# A minibinder against an HTH hxlR-type domain-containing protein

The starting design is an 83-residue, three-helix minibinder that lays its third helix across the target, an HTH hxlR-type domain-containing protein. All structures and effects on binding here are computational predictions, not measurements.

Target: MVTKQLLNGLPEDADLRRADSLAREIFSDVANKWALLIIEALGERTLRFSEVRGEVEGISHKMLTQNLRMLERNGLVDRTVHPTVPPKVEYTLTEPGRALRATVDAICDWTQRHLGHIEGARERFDA

Starting design: NKFIELYKSFLEALSKVKNAKEAVEVYKKHMKILKKLEEEDIKEAKKNGENLKEVKESLKDFEAVFEGDFWAVYKKLKKLENQ

The two are predicted to dock like this:
Amino acid sequence: MVTKQLLNGLPEDADLRRADSLAREIFSDVANKWALLIIEALGERTLRFSEVRGEVEGISHKMLTQNLRMLERNGLVDRTVHPTVPPKVEYTLTEPGRALRATVDAICDWTQRHLGHIEGARERFDA
Amino acid sequence: NKFIELYKSFLEALSKVKNAKEAVEVYKKHMKILKKLEEEDIKEAKKNGENLKEVKESLKDFEAVFEGDFWAVYKKLKKLENQ
């Protein structure tokens, strides 16, 4: 069955290019210690700012603020401001955020399974 | 609710700033108003026998929202100014 994706300029081709570019940006943004730890701390939970900070040992107020905004900008975290008095602010992983968490866990599992091979290769290279 | 109205005003003002200096001025102005609202809210909470620890925690969490939005705009504007 011949697909319609072979024609130049089709919307599907543009979507694939946007997805590839976006994936590189997202990986660049979240490939830092704090972002990954925040994702793990949130997990399946809904947490307040102070609760996330308590879960991520050593993170500063500024680093948490910046990383939560970056994760929100990337659609990985939802920030909810409840209109109570005072407002209650909560954070949770989105469906894409939970999927990314699963992907990160899979990478960790892959690394663990091949740890000896990878460490050996790195040691031989650096020797 | 006065807190939500203030936040909406903050976001609107931030969307109109043209440089990092204006973003700082908007942030300072709105944080002064927020602090006043917080003081009034804490006084009311004491009067009503509310959980002060919970009220203060919620207020700190809300301040972090302003701070995060400010830094996002400020960093963007400083990069443009340094080009």

The binder's N1, F3, I4, V55 and L59 gather around the target's proline-rich loop, P83 to P87. Along helix 3, the binder's E54 and D61 form salt bridges with target R48, and its D69 pairs with target R69 and R79. Below, target residues are always identified as such; all others belong to the binder.

## Around the proline-rich loop and target R48

The first candidate, D41T, is predicted to associate with the target more readily than the starting design, and it is kept. In helix 2, the aspartate grazes target V85 and P86, while threonine grazes only the proline. Shedding a charge beside a nonpolar loop may help, but such faint contacts explain little.

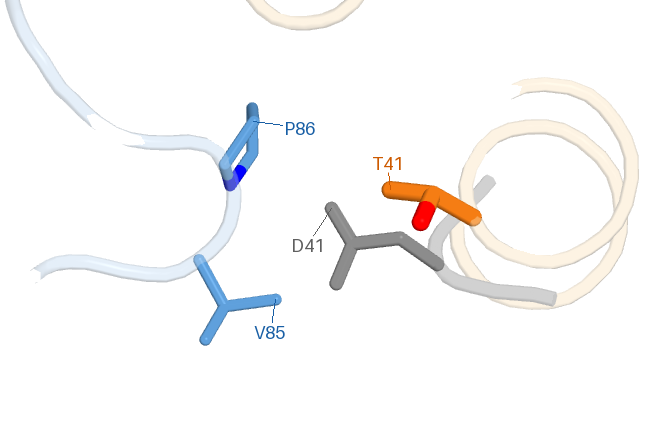
D41T beside target V85 and P86, with the old side chain gray, the new one orange and target residues blue. Only one of the repeated predictions is pictured each time, with dashes for its possible hydrogen bonds; the text goes by what most predictions agree on, which may be fewer bonds.

Once D61L is in place, the binder is expected to hold the target far more loosely than the best design so far does. D61 bridges to target R48, rests against target F49 and hydrogen-bonds to the backbone of target S50. Leucine can make neither polar interaction, which may be why no reliable bound arrangement emerges. Aspartate stays.

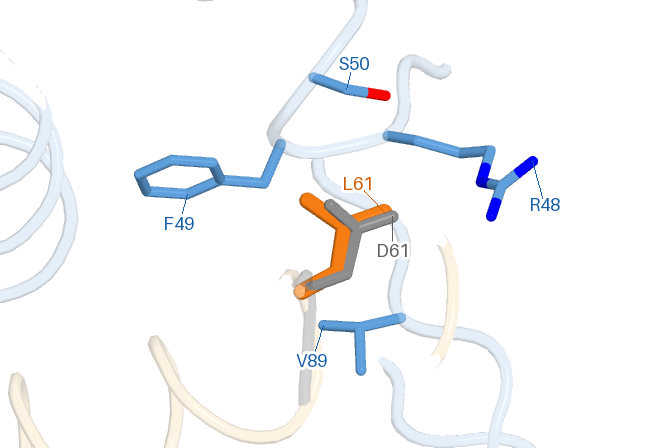
D61L laid onto the earlier design's pose, with target R48, F49, S50 and V89.

The modeled complex suggests that N1A loosens binding, so it is dropped. At the binder's tip, asparagine hydrogen-bonds to the backbone of target P83 and T84, whereas alanine makes no lasting contact. The amide probably helps fasten the chain's end to the loop.

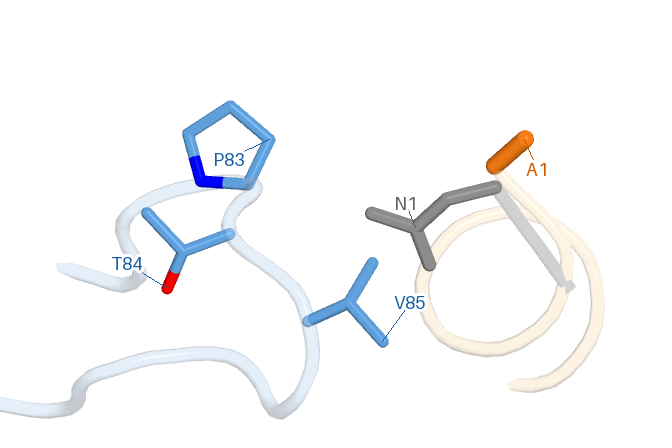
N1A with target P83, T84 and V85.

With E57Q and D61E together, predicted binding appears enhanced, and both carry forward. E57 only skims target R48 and S50, while Q57 lies against that serine and hydrogen-bonds to it. E61 keeps the aspartate's interactions and adds packing against target R48 and another hydrogen bond to target S50. The longer acid may fit better, but neither mutation can be credited alone.

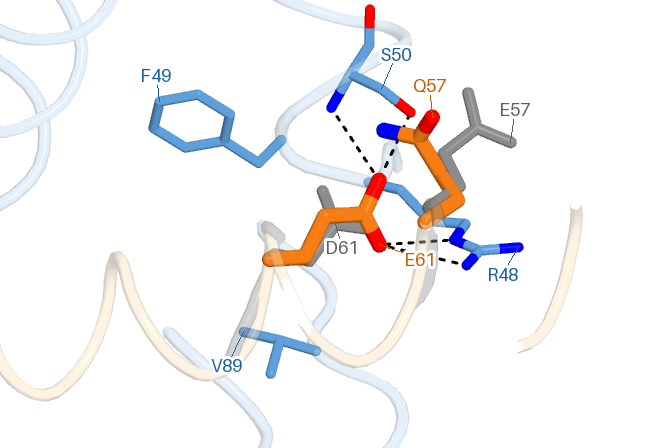
E57Q and D61E with target R48, F49, S50 and V89.

Introduce S58R and F62Y, and computed binding hardly shifts, so neither is kept. Position 58 trades a hydrogen bond to target R48 for bonds to target T84 and the target P86 backbone, but brings positive charge near that arginine. Tyrosine at 62 keeps the contact with target P87 and loses target V81. Gains and losses may cancel.

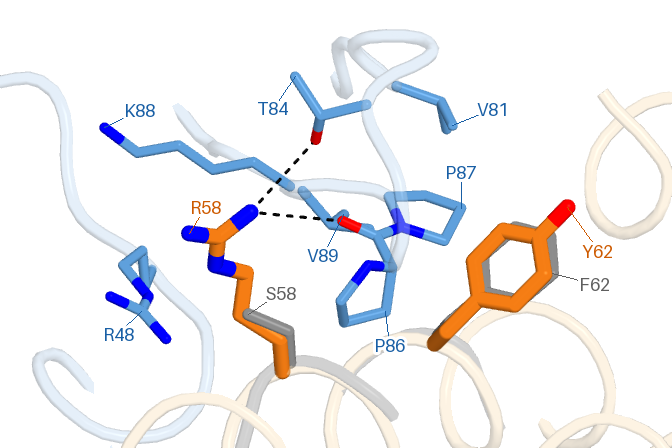
S58R and F62Y with target R48, V81, T84, P86, P87, K88 and V89.

Next, I33K leaves predicted affinity about as it is and is set aside. Neither side chain at this helix 2 position engages the target. Contacts appear elsewhere, between N1 and target V85 and between W71 and target K62 and Q66, without evident benefit.

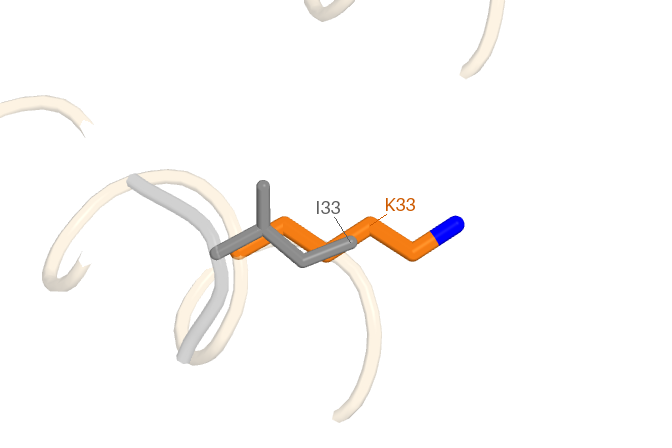
I33K, with no target residue close enough to draw.

The candidate carrying E61T and G68E is predicted to associate far less readily than the best design so far, and is discarded. It has no dependable docking position. Threonine lacks the charge and reach that E61 offers target R48 and S50, a plausible cause, although replacing the small glycine beside target T65 and R69 could also matter.

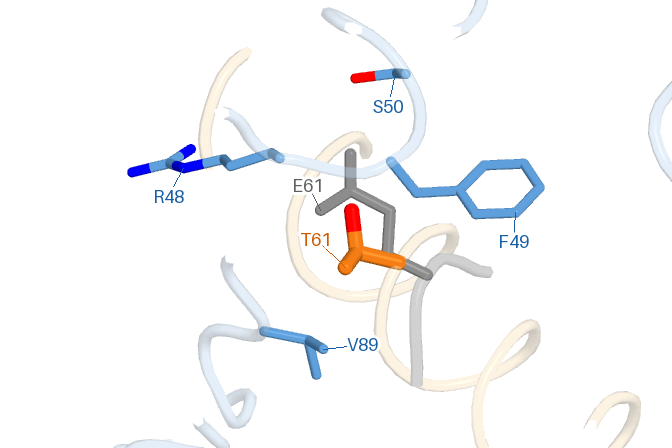
E61T with target R48, F49, S50 and V89.

Once V55E and E61Q are made, modeled binding is far looser, and both are rejected. Again the binder cannot be placed with confidence. Glutamine has glutamate's length but cannot form the salt bridge to target R48, while V55E puts a charge where valine lay against target P86. Either could be responsible.

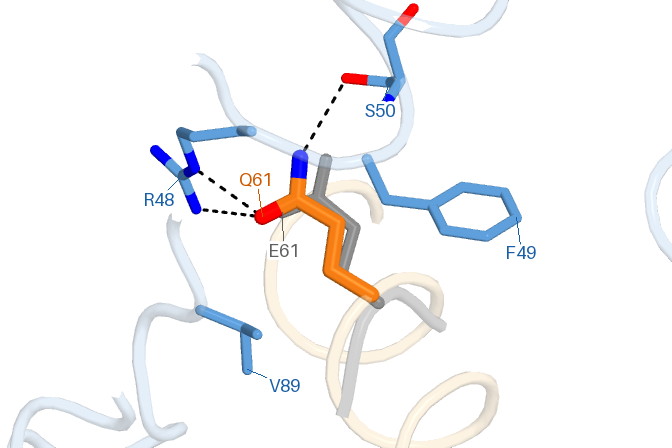
E61Q with target R48, F49, S50 and V89.

## The target's helical face, H61 to R73, and the binder's periphery

The modeled complex suggests that F70H with A72M tightens binding, and both join the best design so far. Position 70 has no stable target contact before or after. Alanine at 72 touches target R69, whereas methionine also reaches target R73, and W71 now settles against target Q66. Arginine's hydrocarbon stem suits a flexible nonpolar neighbor, so methionine is a plausible contributor, though the pair does not isolate it.

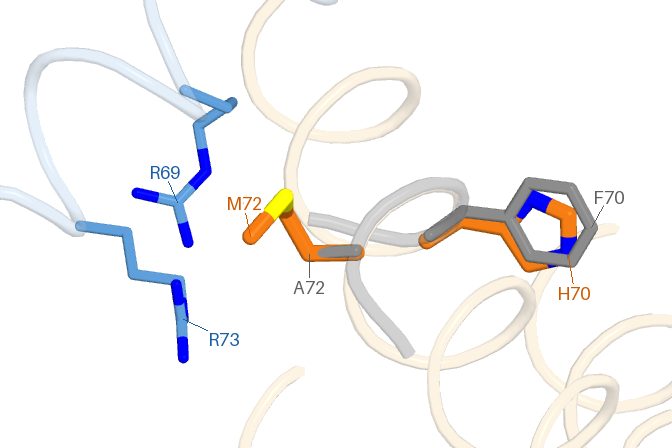
F70H and A72M with target R69 and R73.

In the presence of K8E and G68A, predicted binding appears unaffected, and neither is retained. Position 8, in helix 1, stays out of contact. In helix 3, alanine leans on target R69, which glycine only brushed, and W71 meets that arginine too. The methyl group seems tolerated without adding much.

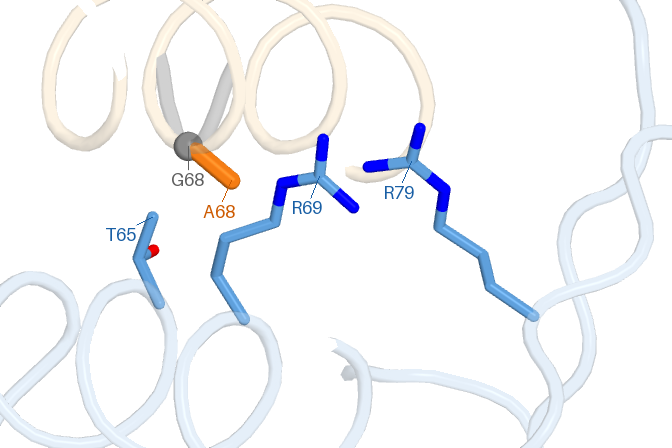
G68A with target T65, R69 and R79.

Introduce N19T and K60H, and the result is no real shift in computed binding, so both are left behind. Position 19 lies in a loop off the interface. Histidine at 60 removes a positive charge near target R53 and adds a hydrogen bond to target H61. These favorable-looking changes do not explain the flat result.

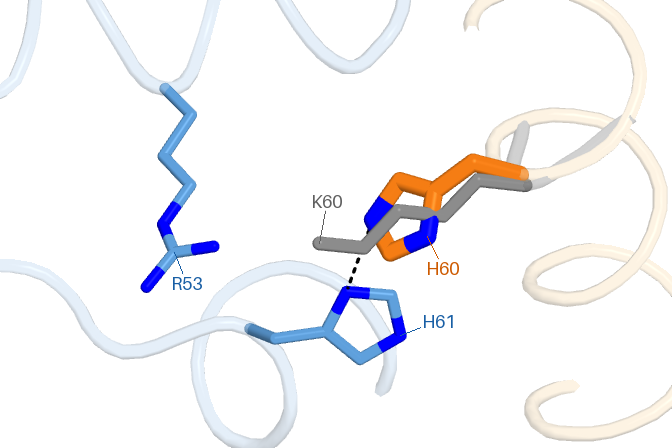
K60H with target R53 and H61.

Pairing F10Y with K60H leaves expected affinity essentially unchanged, and the pair is not kept. Neither ring at position 10, in helix 1, holds the target. Histidine here only grazes target H61, against which lysine rested, so its hydrogen bond in the previous candidate may be fragile.

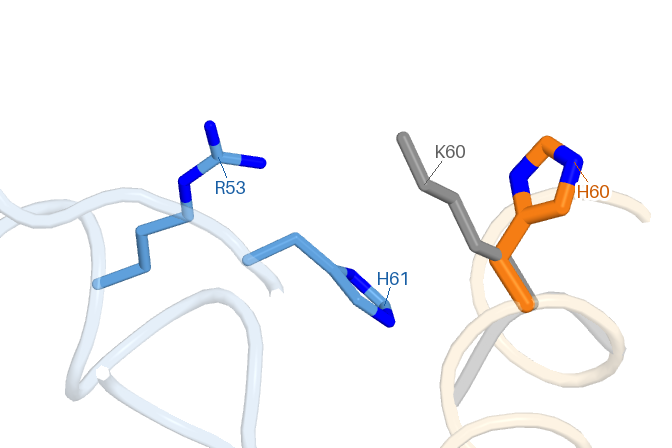
K60H beside target R53 and H61.

The V24T candidate is predicted to associate about as readily as the best design so far. Threonine is a polar near-match for valine in shape, and neither makes a persistent target contact from this spot in helix 2. Valine stays.

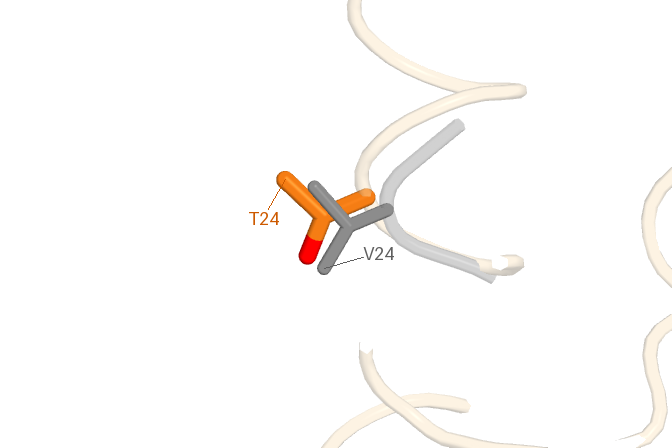
V24T, with no target residue near enough to show.

With M72R installed, the binder is expected to bind more loosely, so methionine remains. Packing against target R69 and R73 disappears, and a positive charge now sits near the first of those arginines. Lost packing and repulsion probably both contribute.

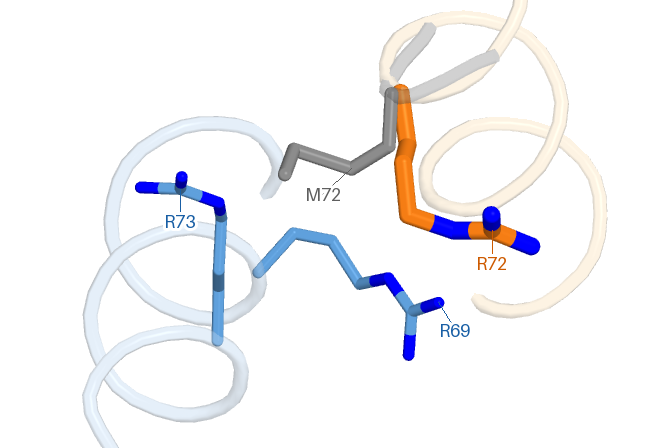
M72R with target R69 and R73.

Modeling suggests that K56E with G68A does not appreciably change binding, and neither is adopted. Position 56 is in helix 3 but has no regular target partner. A68 and W71 again lie against target R69, and again the extra contact brings no clear gain.

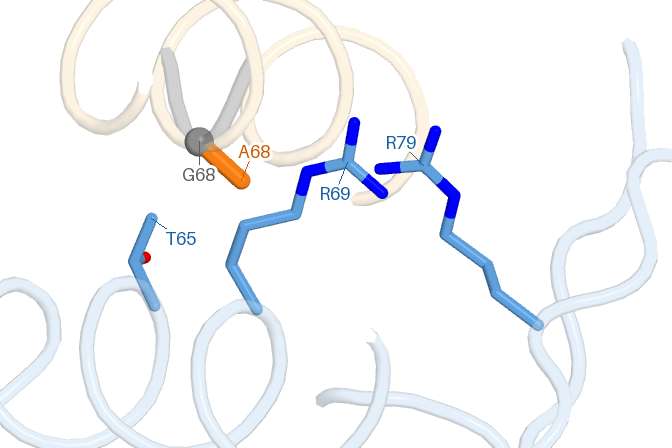
G68A beside target T65, R69 and R79.

With F10Y and L52I present, computed binding appears unaffected, and both are set aside. These conservative swaps, in helices 1 and 3 respectively, involve no sustained target contact before or after, which fits the outcome.

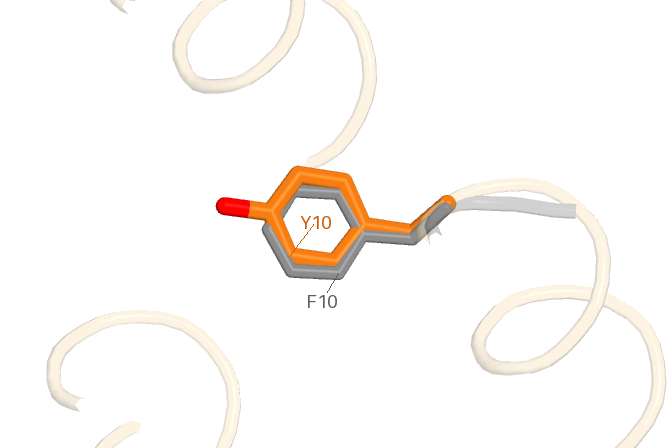
F10Y, with no target residue within drawing range.

## Both ends of the interface

Introduce N1Q and M72K, and predicted binding declines sharply, so neither is kept. Glutamine retains the backbone hydrogen bond to target T84 but loses target P83 and V85, and F3 comes off target P86. Lysine gives up methionine's packing and puts positive charge near target R69. Given the earlier single mutations at both positions, each may share the blame.

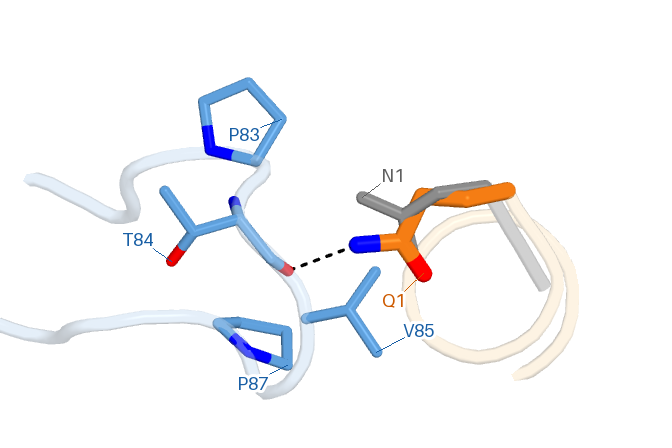
N1Q with target P83, T84, V85 and P87.

Together, G68R and W71Y greatly weaken predicted affinity and are rejected. Arginine gains a salt bridge to target E72 but sits near the like-charged target R79. Tyrosine loses tryptophan's contact with target Q66 and merely brushes target R69. A64 also leaves target F49, and E67 loses its hydrogen bond to target H61, suggesting that the pair unseats helix 3.

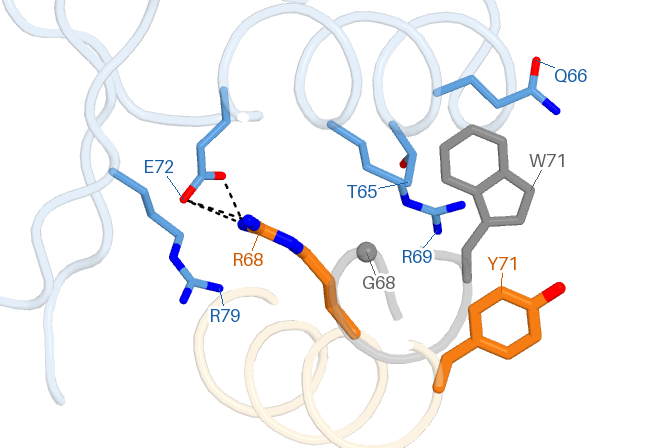
G68R and W71Y with target T65, Q66, R69, E72 and R79.

The candidate with L59N and F62Y is predicted to associate about as readily as the best design so far, and is not adopted. Asparagine rests on target P86 as leucine did, and T41 now does too. Tyrosine again keeps target P87 while losing target V81. This patch seems to tolerate some added polarity.

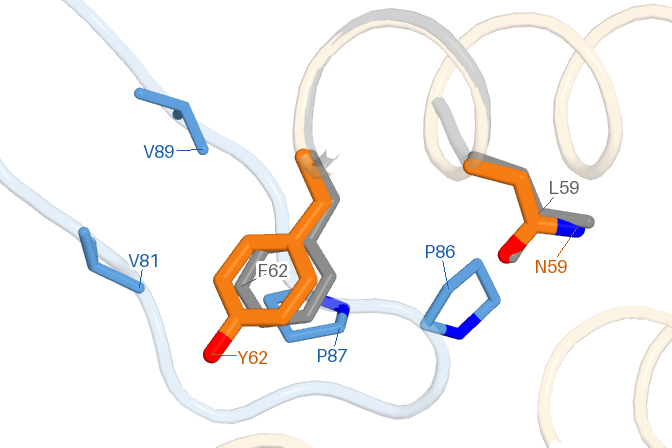
L59N and F62Y with target V81, P86, P87 and V89.

## The whole interface

The best design overall carries D41T, E57Q, D61E, F70H and A72M. It is predicted to bind far better than the starting design, with a confidently modeled interface.

Final design: NKFIELYKSFLEALSKVKNAKEAVEVYKKHMKILKKLEEETIKEAKKNGENLKEVKQSLKEFEAVFEGDHWMVYKKLKKLENQ

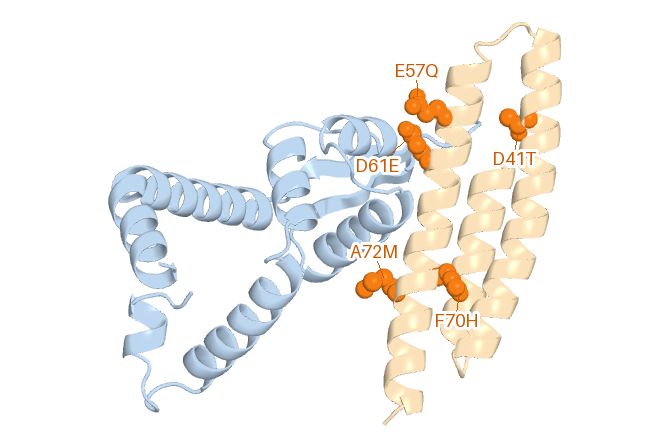
The final complex, with the target pale blue, the binder pale orange and side chains that differ from the start as orange spheres.

The predictions favor an acid at binder position 61, where it can pair with target R48 and bond to the backbone of target S50. Glutamate alongside Q57 does best, and every candidate lacking that acid fares far worse. E54 and D69 supply further salt bridges, though neither is varied.

At the target's proline-rich loop, the predictions favor asparagine at position 1 for backbone hydrogen bonds, and threonine over aspartate at 41. F3, I4, V55, L59 and F62 provide nonpolar packing, with some latitude at 59 and 62. On the target's helical face, the favored design sets W71 against target Q66 and a long, uncharged M72 against target R69 and R73.

The changes to avoid, on these predictions, are removing the acid at 61, giving up the hydrogen bonds of N1, and placing positive charge among the target's arginines at position 72, and possibly at 68.